Reading a nanobody interface, edit by edit

The starting design is a nanobody of 114 residues that sits mainly against a helix of its target, NADH dehydrogenase [ubiquinone] 1 alpha subcomplex subunit 2 from Hymenolepididae. Nothing here was measured: structures and outcomes alike are computed predictions.

Target sequence: MSSLPRLSGVKELRFLFSPVNASSAGLREFISKNYGGLKNINPNVQFMIREANNSPARIYARYAFGKEHMVSADGCSSTDILKKFYELNSV

Starting design: QVQLVESGGGLVQAEGSLRLSCLVSGDVDDMILMGWYRQAPGKQREFVARIFDDDDTKYADSVRGRFTISKDNSKKTLYLQMGSLQPEDTAVYYCRLVDYDPYWGQGTQVTVSS

Predicted structure:
């Protein structure tokens, strides 16, 4: 599984993670490898990246009508995070 | 053009069983993520189950232990085996495929009588 999904229905993505903690390493790697590709195939999605000391790794997706979904990425590998991204089309 | 066609829905008595099928047709290279969703009258569509191409599965809490998702890659078919059906399982059930783009089926009605 190497391709990035189109995110139908998602209006905004927020990434929250620690710049240094090991539990955020997978999300940092995912973003480093895939942010450009995700932006290219999802040009209408607003992307926000926020670093915070001691923050667990999280992804927040906002949909129509203010609906929001949080996905934990803490302690996850970059591959696990890609699967979670595919699942955002399931919300 | 990719199409998803659900079948196997119908009327069944409580505690009964049904098996839903979803046939994927068209030019699909990889079936990365497939799943089942349902929508009861007056409610929002909700997640039921999903399966990744490596057979990693997940279920909604309300169906865990009663429903089984599976696939047959050679037939391009997704299945949902539904057991111990209850009236609250009544809904239109939709198949979903996420390959590169997301796709939805047209839905199949499941009605569980008390």
């Amino acid at each position: 599984m190497s391709s990035l999904p189109r995110l139908s229905g998602v209006k905004e993505l927020r990434f929250l993670f620690s710049p240094v903690n090991a539990s955020s390493a997978g999300l940092r790697e995912f973003i480093s490898k895939n942010y450009g590709g995700l932006k290219n195939i999802n040009p209408n999605v607003q992307f926000m990246i926020r670093e915070a000391n001691n923050s667990p790794a999280r992804i927040y997706a906002r949909y129509a009508f203010g609906k929001e979904h949080m996905v934990s990425a803490d302690g996850c590998s970059s591959t696990d995070i890609l699967k979670k991204f595919y699942e955002l089309n399931s919300v | 053009q990719v199409q998803l066609v659900e079948s196997g829905g119908g009327l069944v008595q409580a505690e009964g069983s049904l098996r839903l099928s979803c046939l994927v047709s068209g030019d699909v290279d990889d079936m990365i993520l497939m799943g089942w969703y349902r929508q009861a009258p007056g409610k929002q569509r909700e997640f039921v189950a999903r399966i990744f191409d490596d057979d990693d599965t997940k279920y909604a809490d309300s169906v865990r232990g009663r429903f089984t998702i599976s696939k047959d890659n050679s037939k391009k078919t997704l299945y949902l085996q539904m057991g111990s059906l209850q009236p609250e399982d009544t809904a239109v059930y939709y198949c979903r495929l996420v390959d590169y783009d997301p796709y939805w089926g047209q839905g199949t009605q499941v009605t569980v009588s008390s």

Numbering runs sequentially along each chain, without an antibody scheme. The binder's three recognition loops share the interface. In CDR1, Ile32 and Leu33 rest against target Tyr86. In CDR2, Phe52 lies across target Met1, Lys83, Tyr86 and Glu87, while Asp54 and Asp56 form salt bridges with target Lys83 and Arg50 forms one with target Glu87. CDR3 reaches Tyr86 and Asn89 on the target helix and Arg6 in the target's N-terminal loop, and framework Tyr37 hydrogen-bonds to target Ser90.

Every edit is made on the binder, and each trial is compared with the baseline, the best design so far.

The first trial is D56N, at a CDR2 aspartate that pairs with target Lys83. True or false: this edit strengthens predicted binding. False; predicted binding gets far weaker, and the edit is dropped. The variant has no reliable placement on the target. Asparagine keeps roughly the shape of aspartate but lacks its charge, so the salt bridge probably matters.

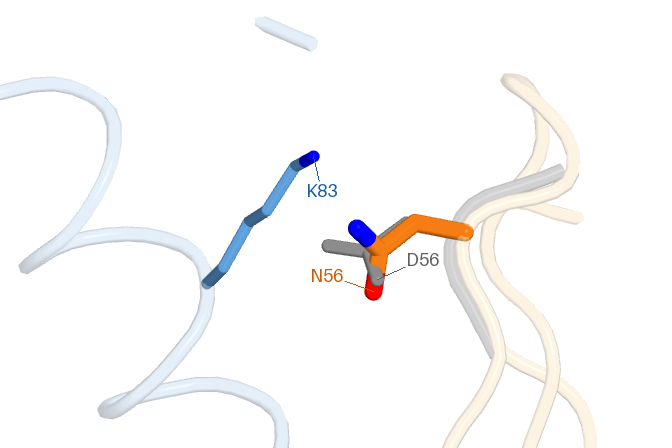
D56N laid onto the baseline pose near target Lys83, with the old side chain in gray, the new one in orange and the target in blue. The close-ups each come from a single predicted structure, whose polar contacts are dashed; some don't hold up in repeat predictions, and the text doesn't count them.

V98Q and Y100R come together in CDR3. Val98 touches target Tyr86, and Tyr100 lies against target Arg6, sharing a backbone hydrogen bond with it. Is predicted binding better after these edits, or not? Better, yes, and both enter the baseline. Gln98 stays against Tyr86 and adds contact and a hydrogen bond with target Asn89. Arg100 keeps the backbone bond and reaches target Ile41, though it brings a positive charge close to Arg6. The added contacts may outweigh that repulsion, but neither edit can be credited alone.

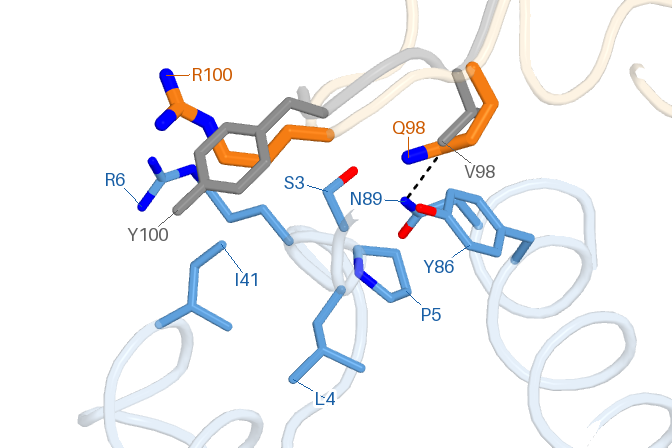
V98Q and Y100R with target residues including Arg6, Ile41, Tyr86 and Asn89.

R50K changes the CDR2 partner of target Glu87, and Q98K changes the glutamine that meets target Tyr86 and Asn89. Does this pair hurt predicted binding? Yes, badly, so the baseline stays. No dependable pose emerges. Lysine is shorter than arginine and may bridge to Glu87 less well, while at position 98 it adds a charge and cannot accept hydrogen bonds. Either edit could be responsible.

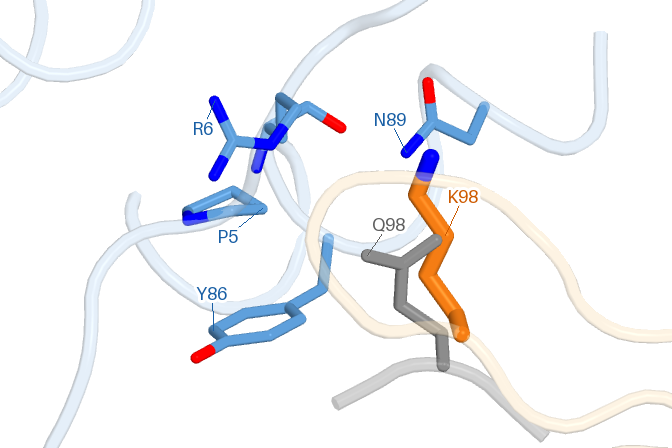
Q98K laid onto the baseline pose, with target Pro5, Arg6, Tyr86 and Asn89.

D54E lengthens the other CDR2 acid that pairs with target Lys83. Would ordering this variant be expected to give a better binder than the baseline? No, a much worse one by prediction, and it is set aside. Its position on the target is uncertain. Since glutamate keeps the negative charge, the site seems to need aspartate's short reach or its fit within the loop as well.

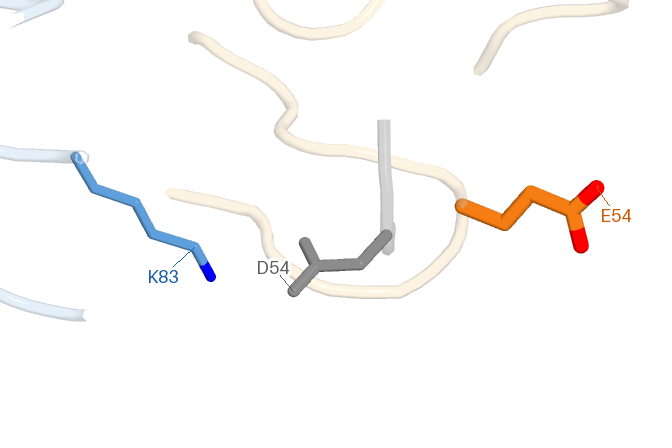
D54E laid onto the baseline pose beside target Lys83.

D54Y puts an aromatic ring in place of that same salt-bridging aspartate. Is predicted binding lower or higher afterward? Far lower, and Asp54 stays. The modelled complex again fails to settle. Tyrosine is uncharged and bulky, so it likely gives up the attraction to target Lys83 at a site with little tolerance for extra length.

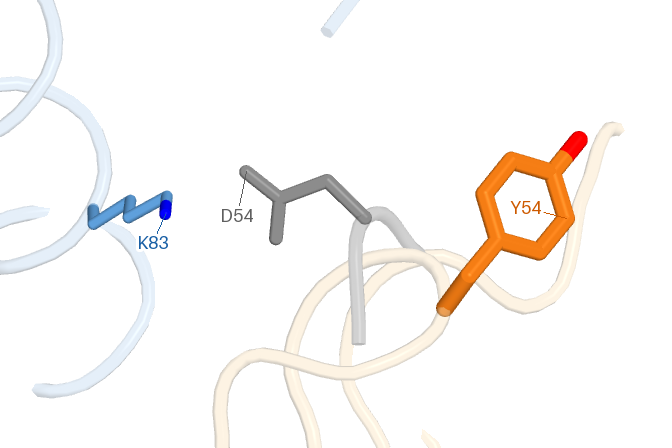
D54Y laid onto the baseline pose beside target Lys83.

F52W enlarges the CDR2 ring that, in the current baseline, rests on target Lys83, Tyr86 and Glu87. True or false: this strengthens predicted binding. False; predicted binding gets weaker, and Phe52 is retained. Trp52 keeps those neighbors and also touches target Met1, but binder Leu33 loses contact with Tyr86 and Glu87. The larger ring may gain surface at the price of lifting Leu33 off the helix.

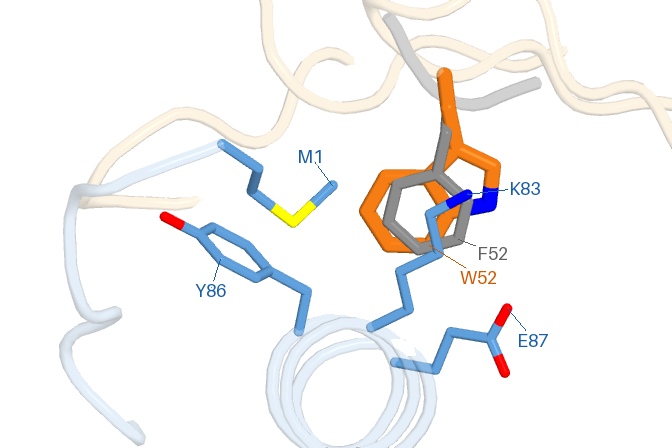
F52W among target Met1, Lys83, Tyr86 and Glu87.

I32N makes a polar residue of the CDR1 isoleucine that leans on target Tyr86. Is predicted binding better, or not? Not better; it is about the same, and the baseline stands. Asn32 touches target Met1 and Tyr86 and hydrogen-bonds to target Ser3 and Tyr86, while binder Asp53 gains a bond to the Met1 backbone. New hydrogen bonds must replace bonds to water, which may be why they bring no net gain.

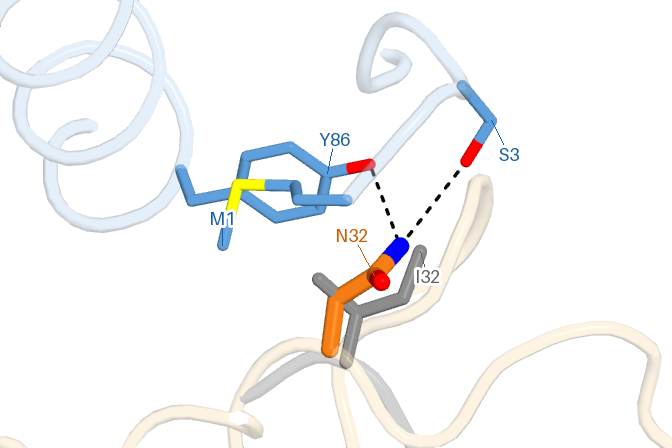
I32N with target Met1, Ser3 and Tyr86.

L33I and F52Y alter CDR1 and CDR2 residues that both contact target Tyr86 and Glu87, with Phe52 also against target Lys83. Do these edits hurt predicted binding? Yes, severely, and neither is kept. The variant cannot be placed with confidence. Isoleucine branches closer to the backbone and tyrosine adds a hydroxyl; either might disturb a snug fit, and the trial cannot separate them.

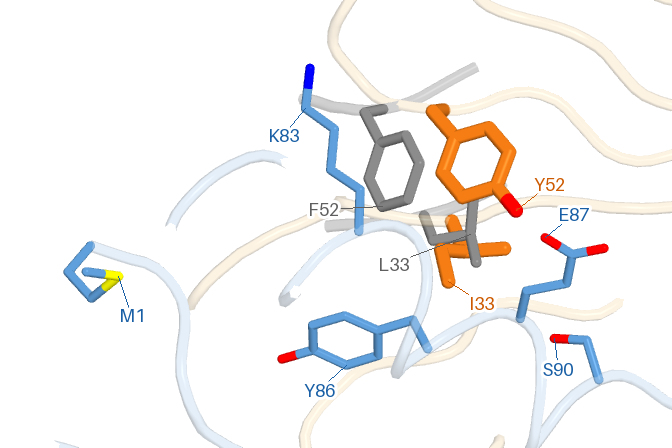
L33I and F52Y with target Met1, Lys83, Tyr86, Glu87 and Ser90.

I32L reshapes the CDR1 side chain against target Tyr86, and D99T replaces a CDR3 aspartate that only grazes it. Would ordering this pair be expected to give a better binder? No, the prediction is for a worse one, so both are discarded. With no trustworthy pose, the contacts offer no explanation and cannot single out either edit.

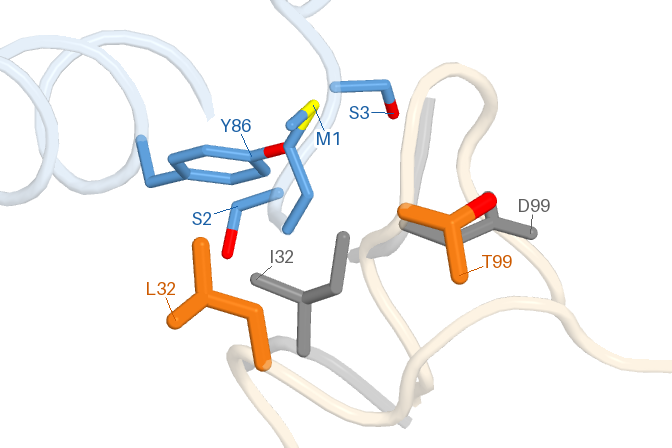
I32L and D99T with target Met1, Ser2, Ser3 and Tyr86.

L33I is now paired with R100A. Leu33 contacts target Tyr86 and Glu87; Arg100 touches target Ile41 and bonds through its backbone to target Arg6, close to that residue's like charge. Is predicted binding lower or higher? Much lower, leaving the baseline as it is. No convincing arrangement is found. Alanine removes the repulsion but is probably too short to reach Ile41. L33I has now appeared in two large losses, which makes it suspect, though it has not been isolated.

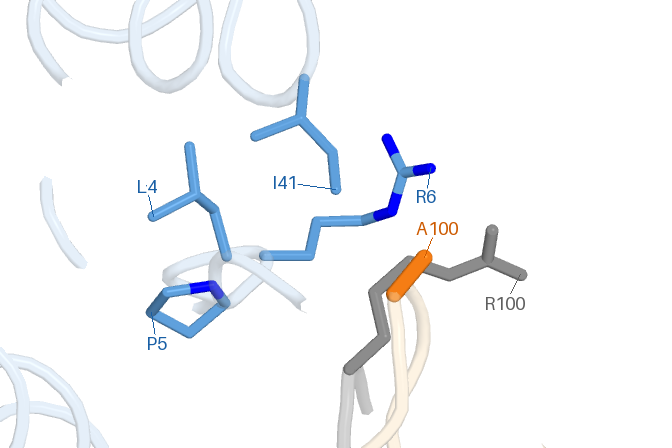
R100A with target Leu4, Pro5, Arg6 and Ile41.

P102Q replaces a CDR3 proline that now just brushes target Ser8 and Asn89. True or false: this strengthens predicted binding. True, predicted binding improves, and Gln102 joins the baseline. It hydrogen-bonds to Ser8 and lies against Asn89. Binder Gln98 trades its Asn89 contacts for a bond to the backbone of target Tyr86, and binder Leu33 loses touch with target Glu87. A longer, polar side chain probably suits these polar neighbors, and removing proline may also let the loop adjust.

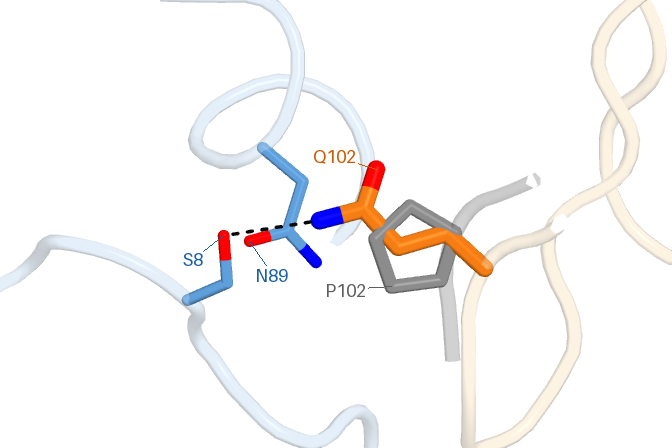
P102Q with target Ser8 and Asn89.

D99G removes a CDR3 side chain that has only faint contact with target Ser3, Pro5 and Tyr86. Is predicted binding better, or not? Not better; it is essentially unchanged, and the edit is not adopted. Gly99 still skims Pro5 and Tyr86. Binder Asp30 moves its hydrogen bond from target Ser2 to Ser3, while binder Ile32 and Gln102 lose contact with target Met1 and Asn89, respectively. The Asp99 side chain apparently contributes little.

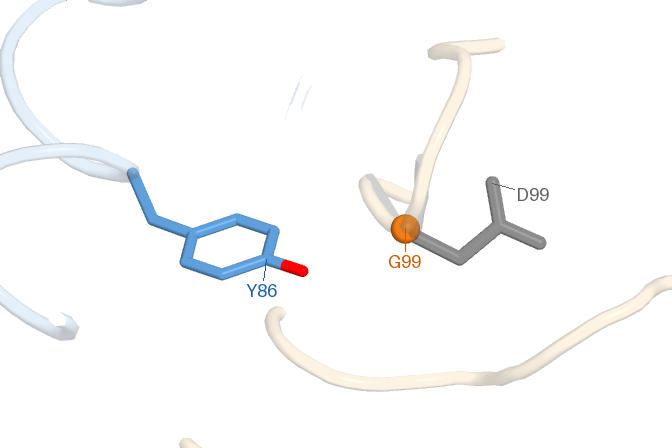
D99G beside target Tyr86.

D30K reverses the charge of the CDR1 residue bonded to target Ser2, and D54F replaces a CDR2 partner of target Lys83. Do these edits hurt predicted binding? Yes, greatly, and both are dropped. The binder's placement becomes unreliable. Given the earlier results at position 54, losing that aspartate could account for the drop, so little can be concluded about Lys30.

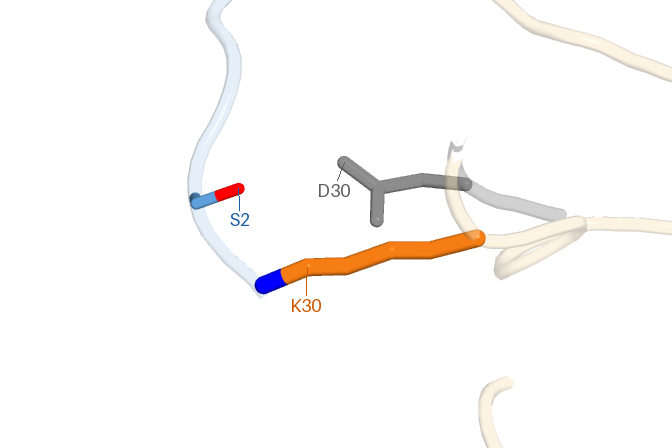
D30K laid onto the baseline pose near target Ser2.

F52L swaps the CDR2 ring, currently against target Met1, Lys83, Tyr86 and Glu87, for an aliphatic side chain. Would ordering it be expected to give a better binder? No, a far worse one is predicted, and the baseline holds. There is no firm pose to inspect. Leucine is hydrophobic too, but it probably cannot cover this patch as a broad, flat ring does.

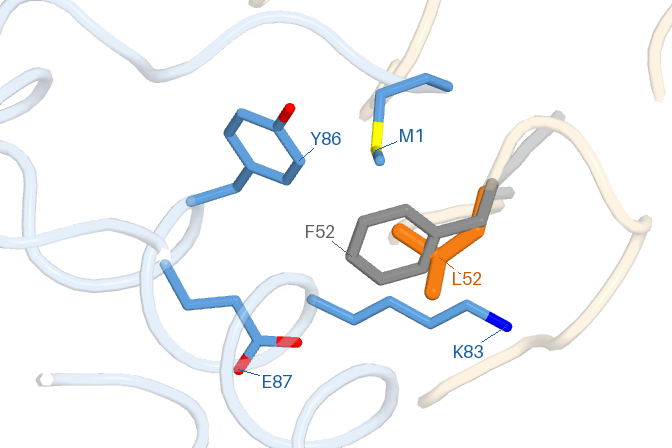
F52L among target Met1, Lys83, Tyr86 and Glu87.

F52H puts a smaller, polar ring on that same patch. Is predicted binding lower or higher? Far lower, so phenylalanine remains. His52 touches target Lys83 and hydrogen-bonds to target Glu87, but no longer rests on target Met1 or Tyr86. Elsewhere, binder Asp30, Ile32 and Tyr37 lose their links to target Ser2, Met1 and Ser90, respectively. Taken together, the variants suggest that this site needs a nonpolar ring of just phenylalanine's size.

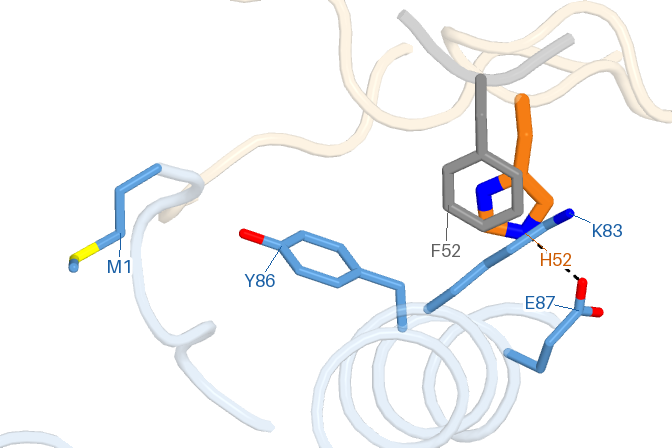
F52H among target Met1, Lys83, Tyr86 and Glu87.

D53N neutralizes a CDR2 aspartate that hardly reaches target Met1. True or false: this strengthens predicted binding. False; predicted binding is essentially unchanged, and the edit is not carried forward. Asn53 meets Met1 just as lightly, and binder Ile32 gains contact with target Ser3. The same substitution was very costly at position 56, probably because that aspartate has a charged partner on the target and this one does not.

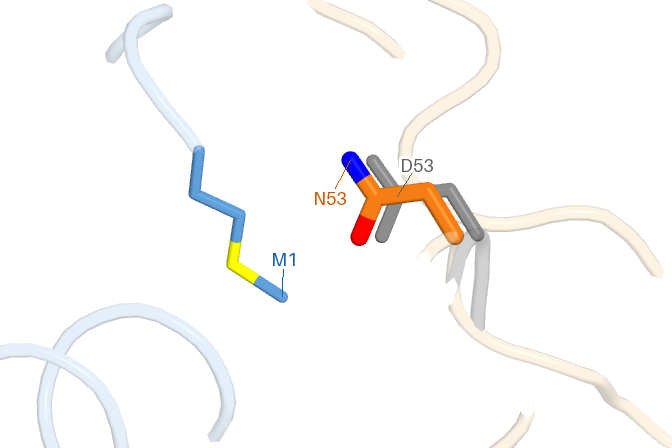
D53N beside target Met1.

D53S shortens the same side chain at the edge of target Met1. Is predicted binding better, or not? Not better; it comes out about equal, and the baseline is unaltered. Ser53 has no lasting contact with the target, and binder Ile32 slips away from Met1. There seems to have been little interaction here to lose.

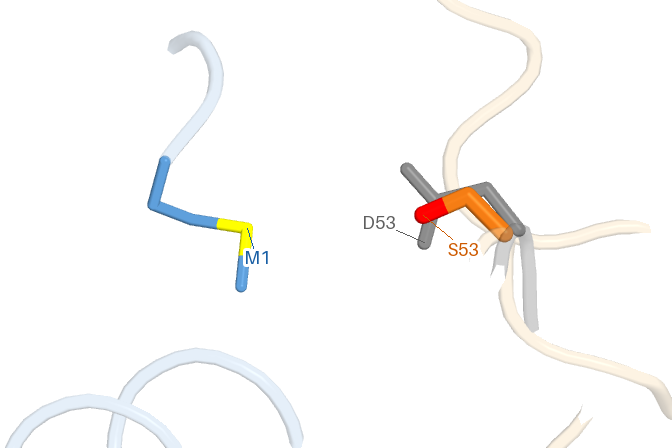
D53S beside target Met1.

D53W exchanges that aspartate, with its slight hold on target Met1, for a large aromatic residue. Does it hurt predicted binding? No, it helps, and the variant becomes the baseline. Trp53 lies against target Met1, Thr79 and Lys83. Binder Gln98 shifts its hydrogen bond from the target Tyr86 backbone back to target Asn89, and binder Asp99 bonds through its backbone to Tyr86. Tryptophan likely covers surface that the small side chains could not reach, including the nonpolar stem of Lys83.

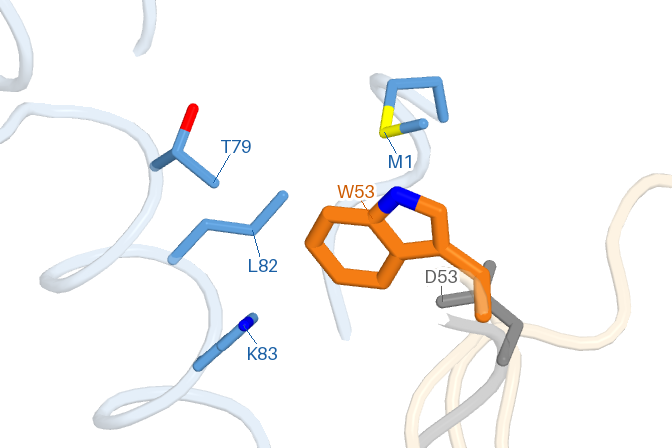
D53W with target Met1, Thr79, Leu82 and Lys83.

The best design overall carries D53W, V98Q, Y100R and P102Q. It is predicted to bind far better than the starting design, although its modelled interface is only moderately certain.

Final design: QVQLVESGGGLVQAEGSLRLSCLVSGDVDDMILMGWYRQAPGKQREFVARIFWDDDTKYADSVRGRFTISKDNSKKTLYLQMGSLQPEDTAVYYCRLQDRDQYWGQGTQVTVSS

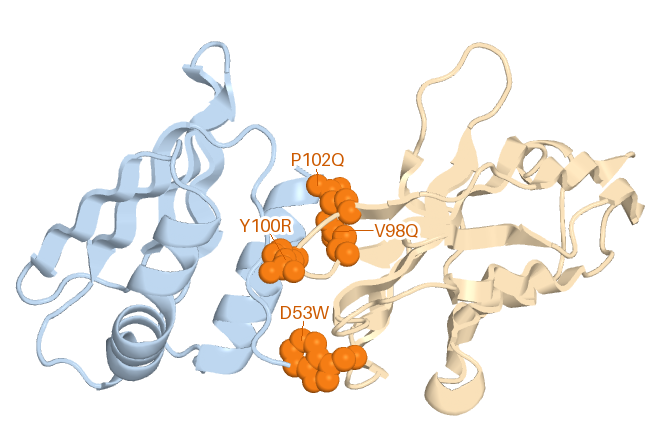
The whole final complex, with the target in pale blue, the binder in pale orange and the side chains that differ from the start as orange spheres.

The predictions favor a binder whose CDR2 closely matches the target helix around Lys83, Tyr86 and Glu87. That means aspartates at binder positions 54 and 56 for the lysine, phenylalanine at 52 across the helix, and a large aromatic residue at 53 reaching target Met1 and Thr79. Binder Arg50, paired with Glu87, and Leu33, against Tyr86, look worth keeping, though they were changed only alongside other residues.

In CDR3, the predictions favor glutamine at 102 near target Asn89, and Gln98 with Arg100 as a pair, reaching target Tyr86, Asn89 and Ile41. Binder Arg96 and Asp101 also engage the target, at Asn89 and Arg6 respectively, but go untested. Positions 32 and 99 tolerate asparagine and glycine, respectively, without gain.

The predictions argue against neutralizing the aspartates that face Lys83, lengthening the one at 54, or resizing the ring at 52. Even conservative edits are costly in that core, whereas the gains from single edits come where a lightly engaged side chain is replaced by one that reaches more of the target.